# Mutating a nanobody against a Myxococcia TY-Chap protein

The target is a TY-Chap central domain-containing protein from Myxococcia.

Target sequence: MATQVSEVEQRVVEILKGAGYPFAQEEGRCRVERGSTAVFVSAHAWQDRYTIIELVCPVLNGVDLSEDLLKRLNELNEKLYFGKAYWRNREVWIAHNLLGDHLDSDELIASVGMMAVVADHLDDELKARFGGQRWREAQR

Starting nanobody, numbered sequentially along the chain: QVQLVESGGGLVQAGGSLRLSCAASGSIDGIFAMGWYRQAPGKQRELVAAIFGKDLTNYADSVKGRFTLSRDNAKNTVYLQMNSLKPEDTAVYYCNVESIKEYWGQGTQVTVSS

Co-folded model of the target and the binder:
């Protein structure tokens, strides 16, 4: 019951619809677009005991690592209520995890909304300072 | 219903200052960001400044160092302190509140004479 990924996926859809988020469903995830970014919401089993909801925002790609970028990401991580920002493989992401087994609708609603708003504002700032392409520009 | 009340616009000479205020009332949804956009005649509406999270801010390059956005969470109010105003700052300034949906103020005119 609590470890059924498909059941958690259905609950995610119901919560997003009920809150009024425009979204699209695609293979095993929901995509919530806002401006130049999107929040992807997916669920997967963890240790056969829990289901994890993973929220990810692809902020930039094609960005080289630099000390100034890492300093900015560190400052963001101090100040974000939801999510952690990181650089990996020339990309900048924001990610957040929720426990799906006991998901309250407000936890998902607030996390998706804040991450979308933050990512949409940050992709412009970070691109201007560090280069790269925003998610929408990379034609994902 | 969410209602946005803007104030503080007007006419000012170049080099002068203005302080815009926007209070959100009747808030039902969570507020994820608050800020200001502006639109000059014949131009697209553009971001001026936004505040979110624990005082994270995003400023347009054209206003950095001259404008300061601040927030009073107890009153759901943002303030835009505009210093060293230039004629190119002339525009209608719109308060923006981002929740699940976006909300916009009616706009307040800022006119900077040379």
């Amino acid at each position: 019951m609590a470890t059924q990924v498909s059941e958690v996926e259905q609950r995610v859809v119901e919560i997003l619809k009920g809150a009024g988020y425009p979204f699209a469903q695609e293979e095993g995830r929901c995509r919530v677009e806002r401006g130049s970014t999107a929040v992807f919401v997916s669920a997967h089993a963890w240790q056969d005991r829990y289901t994890i909801i993973e929220l990810v925002c692809p902020v930039l790609n094609g960005v080289d690592l630099s000390e100034d970028l890492l300093k900015r990401l560190n400052e963001l991580n101090e100040k974000l209520y939801f999510g952690k920002a990181y650089w990996r493989n020339r990309e900048v992401w924001i990610a957040h995890n929720l426990l799906g087994d006991h998901l309250d609708s407000d936890e998902l609603i607030a996390s998706v909304g804040m991450m979308a708003v933050v990512a949409d504002h940050l992709d412009d700032e970070l691109k201007a300072r560090f280069g790269g392409q925003r998610w929408r520009e990379a034609q994902r | 219903q969410v209602q946005l009340v803007e104030s503080g616009g007007g006419l000012v000479q170049a080099g002068g200052s203005l302080r815009l205020s926007c209070a959100a009332s009747g808030s039902i949804d969570g507020i994820f960001a608050m800020g200001w956009y502006r639109q000059a005649p014949g131009k697209q509406r553009e971001l001026v400044a936004a505040i979110f999270g624990k005082d994270l801010t995003n400023y347009a390059d054209s206003v950095k160092g001259r404008f300061t956005l601040s927030r009073d969470n107890a009153k759901n109010t943002v303030y835009l302190q505009m210093n060293s105003l230039k004629p190119e700052d002339t525009a209608v300034y719109y308060c923006n509140v981002e929740s699940i949906k976006e909300y916009w103020g009616q706009g307040t005119q800022v006119t900077v004479s040379s």

The structures and binding effects described here may be plausible, but all are computed rather than measured.

1. With L56N+S99K, predicted binding drops. In CDR2, L56 lies against target L76 and K79; asparagine hydrogen-bonds to target R72 but gives up L76. In CDR3, K99 loses the backbone hydrogen bond that serine makes to target R34. Either loss could matter, and the starting sequence remains the working design.

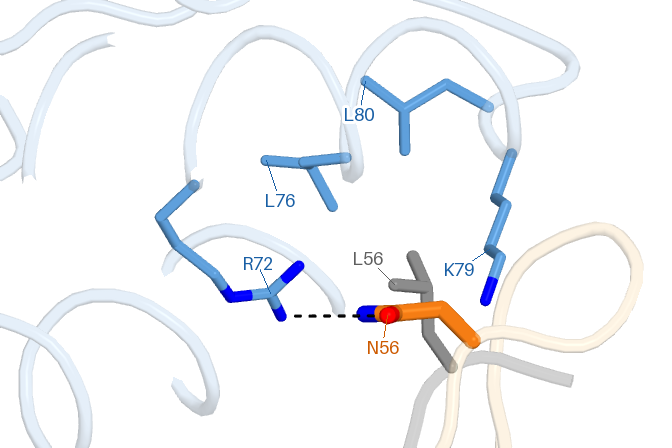
L56N beside target R72, L76, K79 and L80, with the old side chain gray, the new one orange and target residues blue. Throughout, dashed lines are the polar contacts of just the one model drawn; some don't hold up in repeat predictions, and the text doesn't count them.

2. One would expect the F52Y+G53D variant to bind more weakly than the working design. In CDR2, Y52 keeps target V118 and H121 and adds a hydrogen bond to the histidine, while D53 reaches target L80 and bonds to the backbone of Y81. Binder E98, however, loses its own hydrogen bond to H121, which may outweigh these gains.

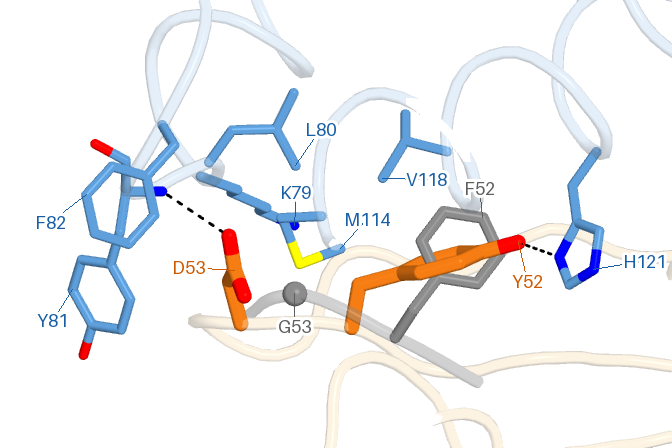
F52Y+G53D with target L80, Y81, V118 and H121.

3. The binder takes A50Q+E98D, and a large predicted impairment follows. Q50 in CDR2 hydrogen-bonds to target H121 as binder F52 loses touch with that ring. D98 in CDR3 retains the glutamate's links to target R34, V117 and H121. Crowding around the histidine is possible, but the contacts do not explain so large a loss.

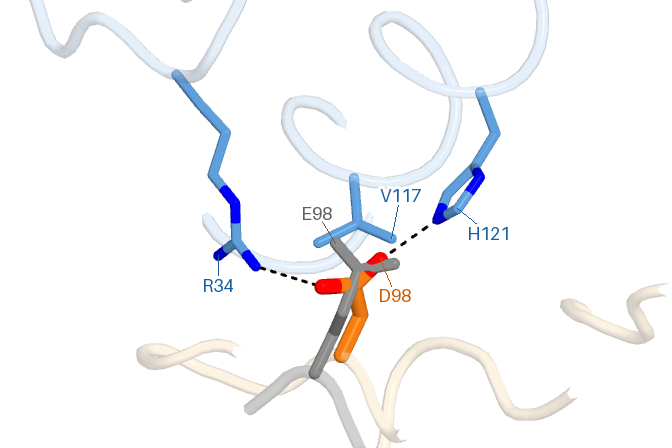
E98D with target R34, V117 and H121.

4. When F32Y+K54Y is introduced, modelled binding is essentially unchanged. In CDR1, Y32 covers the same helical patch as phenylalanine, target A110, G113, M114 and V117, and adds a hydrogen bond to the backbone of I109. Y54 in CDR2 preserves the main-chain bond to target K79 and also touches L80. The pair seems tolerated, but is not carried forward.

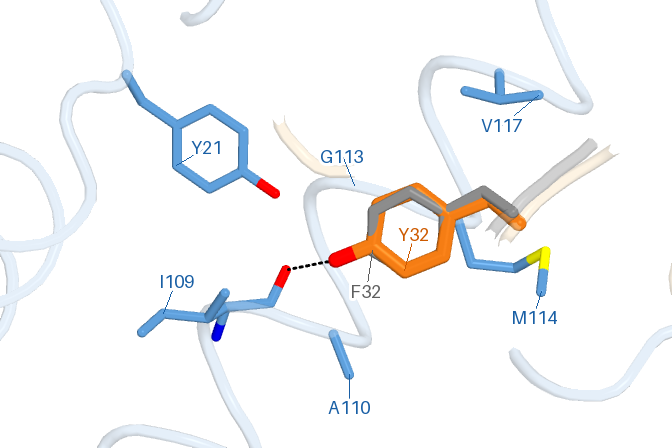
F32Y with target I109, A110, G113, M114 and V117.

5. Given I100V+E102D in CDR3, predicted binding rises. Valine keeps target Y21 but releases A19 and I109. Where E102 only grazes target R34, the shorter aspartate forms a salt bridge, joining binder E98 at that arginine. Binder E98 and framework L47 also settle against target H121, and binder F52 reaches target L122. The salt bridge is an attractive explanation, though not isolated here. Both mutations enter the working design.

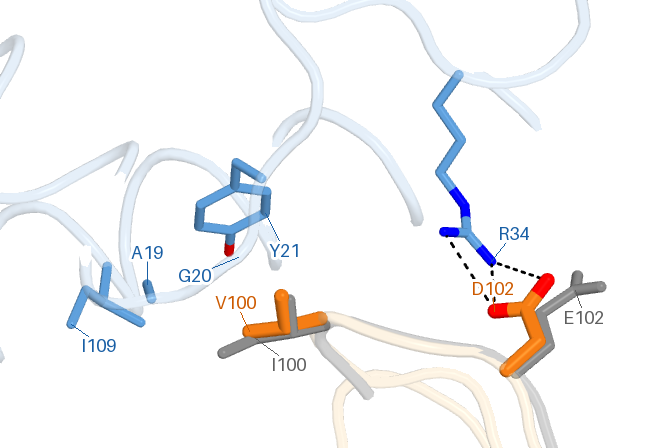
I100V+E102D with target A19, Y21, R34 and I109.

6. The I31L+V100R variant is expected to bind less tightly than the updated working design. Binder position 31 hardly meets target M114 with either side chain. R100 keeps target Y21 and reaches I109, so lost contact is not the explanation; a charge may simply sit poorly on this largely nonpolar patch.

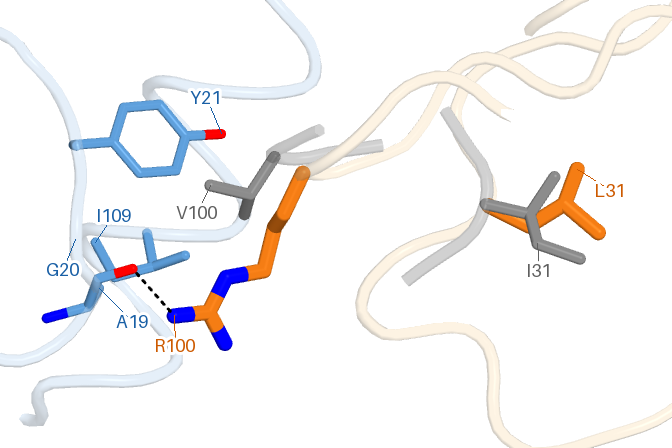
I31L+V100R with target A19, G20, Y21 and I109.

7. This round brings L56Y+D102E, and computed binding is impaired. Y56 keeps target L76 and K79 and adds hydrogen bonds to R72 and E125. But restoring E102 removes its salt bridge to target R34, and binder L47, F52 and N58 lose contacts at target H121 and L122. This fits a useful role for D102, although the bulky tyrosine could share the blame.

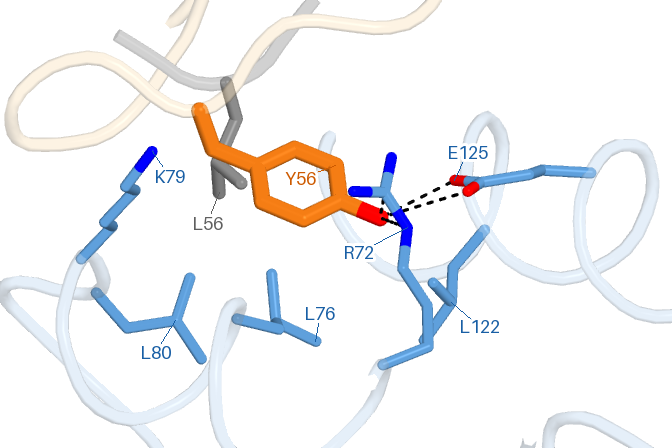
L56Y with target R72, L76, K79 and E125.

8. Introducing G53V+T57A greatly weakens predicted binding. V53 presses against target Y81 and M114, and the backbone of A57 bonds to target R72. Meanwhile, binder K54 loses its main-chain bond to target K79, and binder N58 loses a bond to target H121. A branched side chain in place of glycine probably displaces the loop.

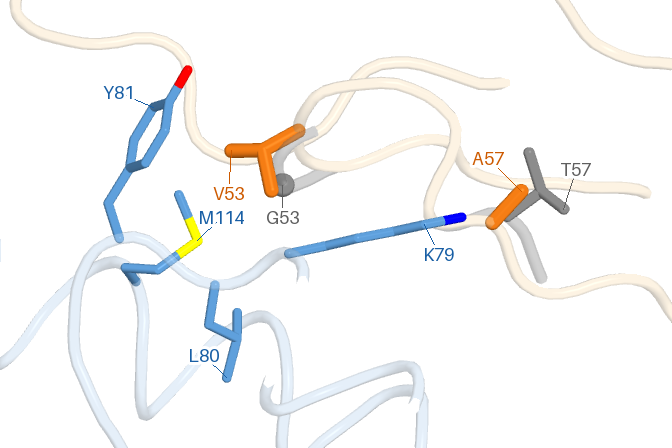
G53V+T57A with target K79, L80, Y81 and M114.

9. With G30F+N58D, modelled binding rises. G30 in CDR1 has no steady contact, whereas phenylalanine lies across target D106, I109 and A110, extending coverage of the helix under binder F32. In CDR2, D58 still rests on target H121 and hydrogen-bonds to it, though the asparagine's bond to its backbone is gone. Added nonpolar burial plausibly helps, but the acid may contribute too. The working design takes both.

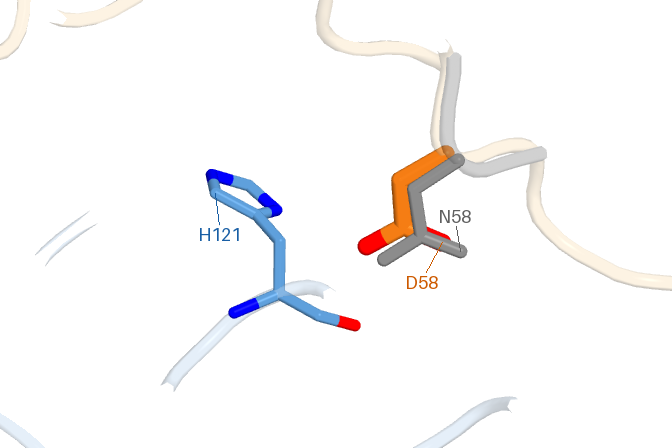
N58D with target H121.

10. One would expect F32V+K54H to bind far more weakly than this new working design. H54 preserves the lysine's contacts with target K79 and Y81, including the main-chain bond. V32 keeps target G113, M114 and V117 but no longer reaches A110. A glycine leaves a shallow hollow on a helix, which a flat ring probably fills better than valine.

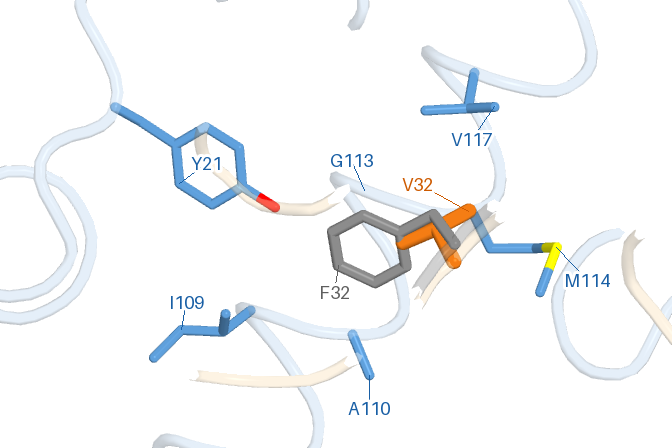
F32V with target A110, G113, M114 and V117.

11. The binder is changed by F32L+S99N, and the prediction is weaker binding. Leucine, like valine, falls short of target A110. N99 gains a backbone hydrogen bond to target R34, and binder V100 picks up target A19 and G20, apparently without compensating. Again, the missing ring is a likely cause.

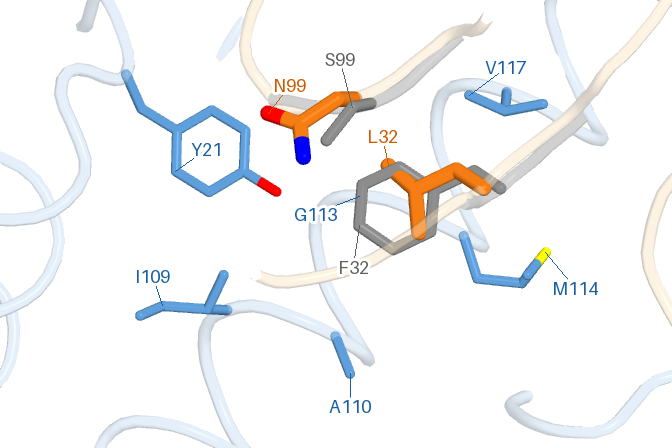
The F32L+S99N variant around target A110, G113, M114 and V117.

12. When A50L+E98G goes into the working design, computed binding is sharply weakened. Glycine forfeits the salt bridge to target R34, the hydrogen bond to H121 and the packing against V117 and H121. L50 meets the histidine, but binder L47 loses it. Removing a glutamate that ties these target residues together looks costly, though enlarging position 50 may also hurt.

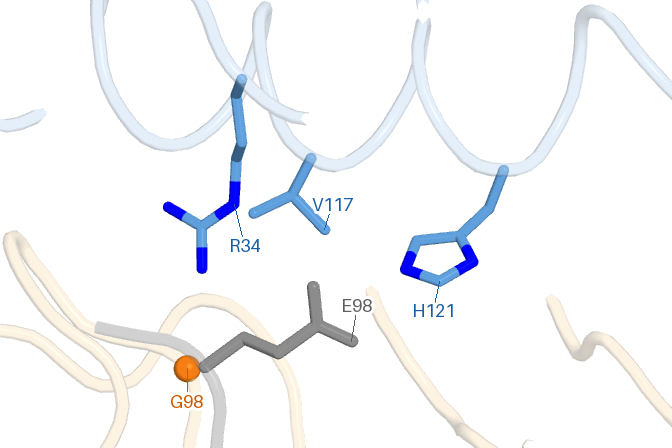
E98G with target R34, V117 and H121.

13. Given D58E+V100S, predicted binding falls. E58 still bonds to target H121 and S100 still touches target Y21; only the contact between binder L47 and the histidine disappears. The contacts say little here, although serine offers an aromatic ring less nonpolar surface than valine does.

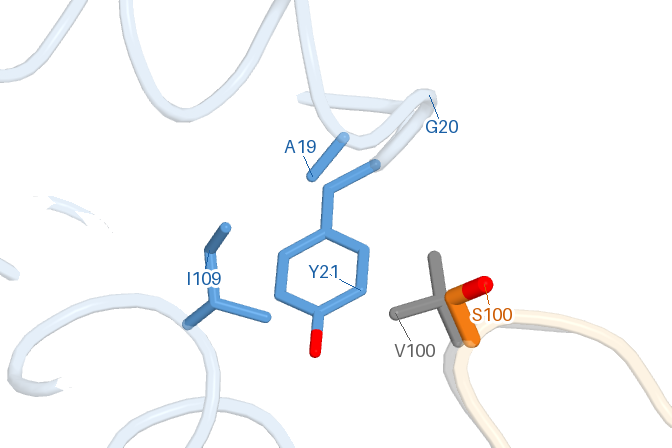
V100S with target A19, G20, Y21 and I109.

14. The K54F+L56Q variant is expected to bind much more weakly. It cannot be placed reliably on the target, so its contacts are unknown. Since an aromatic residue at binder position 54 is tolerated in round 4, suspicion falls tentatively on the polar replacement for L56, which ordinarily rests on target L76 and K79.

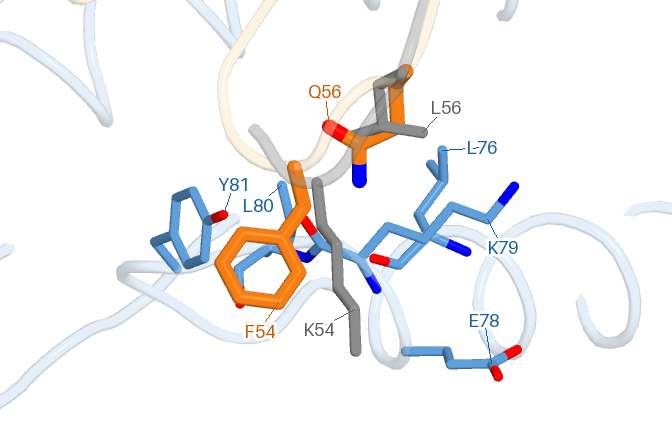
K54F+L56Q laid onto the earlier design's pose, with target L76, K79, L80 and Y81.

15. The mutations are A33V+G53L, and a severe predicted impairment follows. V33 in CDR1 meets target V117 and H121, while L53 spreads over target K79, L80, Y81, M114 and V118. Yet binder L47 and D58 lose packing against the histidine and, as in round 8, the main-chain bond from binder K54 to target K79 breaks. The extra bulk seems to unseat CDR2.

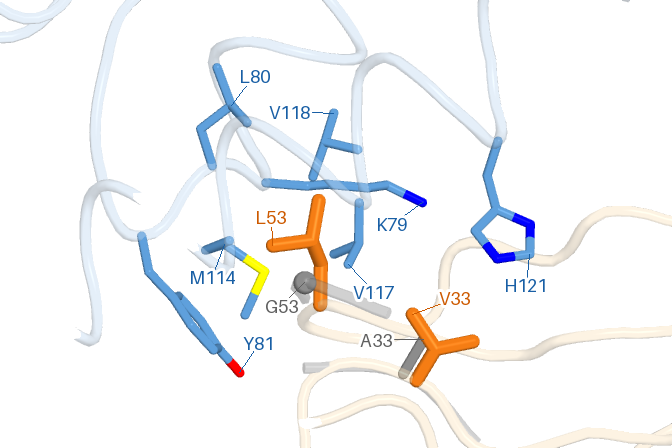
A33V+G53L with target K79, Y81, M114, V117 and H121.

16. Introducing D58Q+E98V weakens modelled binding. Q58 adds a hydrogen bond to the backbone of target H121. V98 remains against target R34 and V117, but can make neither the salt bridge nor the bond to H121, suggesting that packing alone does not replace the carboxylate.

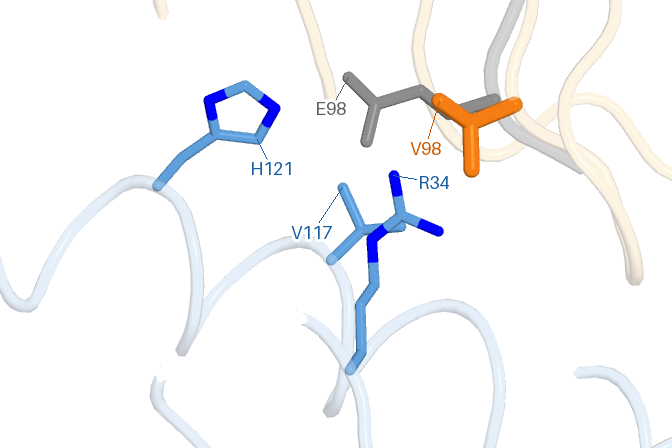
E98V with target R34, V117 and H121.

17. With F32I+L56P, predicted binding drops steeply. The modelled complex is too uncertain for contacts to be read. Isoleucine removes the ring that covers the target helix around G113, while proline replaces the leucine beside target L76 and constrains the CDR2 backbone. Either could be responsible.

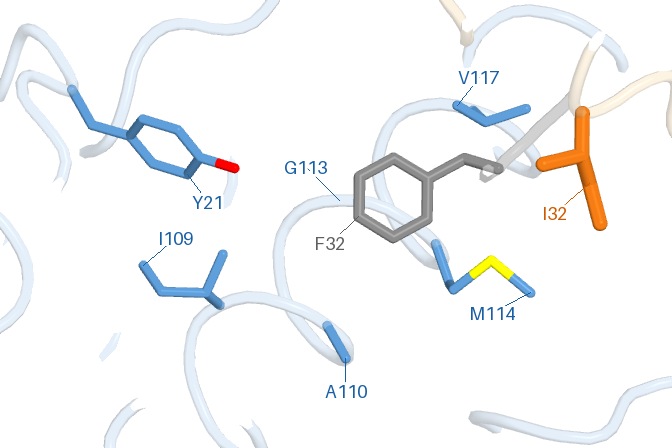
F32I with target A110, G113, M114 and V117.

The best design overall carries G30F+N58D+I100V+E102D, from rounds 5 and 9. It is predicted to bind far better than the start, and its interface is modelled with confidence.

Final sequence: QVQLVESGGGLVQAGGSLRLSCAASGSIDFIFAMGWYRQAPGKQRELVAAIFGKDLTDYADSVKGRFTLSRDNAKNTVYLQMNSLKPEDTAVYYCNVESVKDYWGQGTQVTVSS

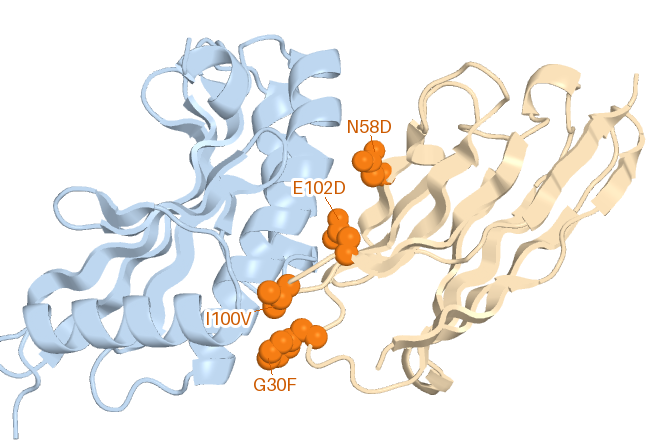
The whole final complex, with the target pale blue, the binder pale orange and side chains that differ from the start as orange spheres.

Because the mutations come in pairs, preferences at single positions remain inferences. The predictions favor aromatic rings in CDR1 along the target helix from D106 to V117: phenylalanine at 30, and phenylalanine or tyrosine at 32. In CDR3 they favor the acids E98 and D102 at target R34, with a small nonpolar V100 against target Y21. Binder L47, F52, D58 and E98 surround target H121, combining packing with hydrogen bonds. The rest of CDR2 does best with a small A50, glycine at 53, the backbone of 54 bonded to target K79, and leucine at 56 against target L76.

The predictions disfavor aliphatic replacements at binder position 32, added bulk at 50 or 53, polar residues or proline at 56, arginine or serine at 100, and shortening or neutralizing E98. Extra contacts tend not to improve predicted binding when they come at the expense of the existing bonds to target R34, K79 and H121.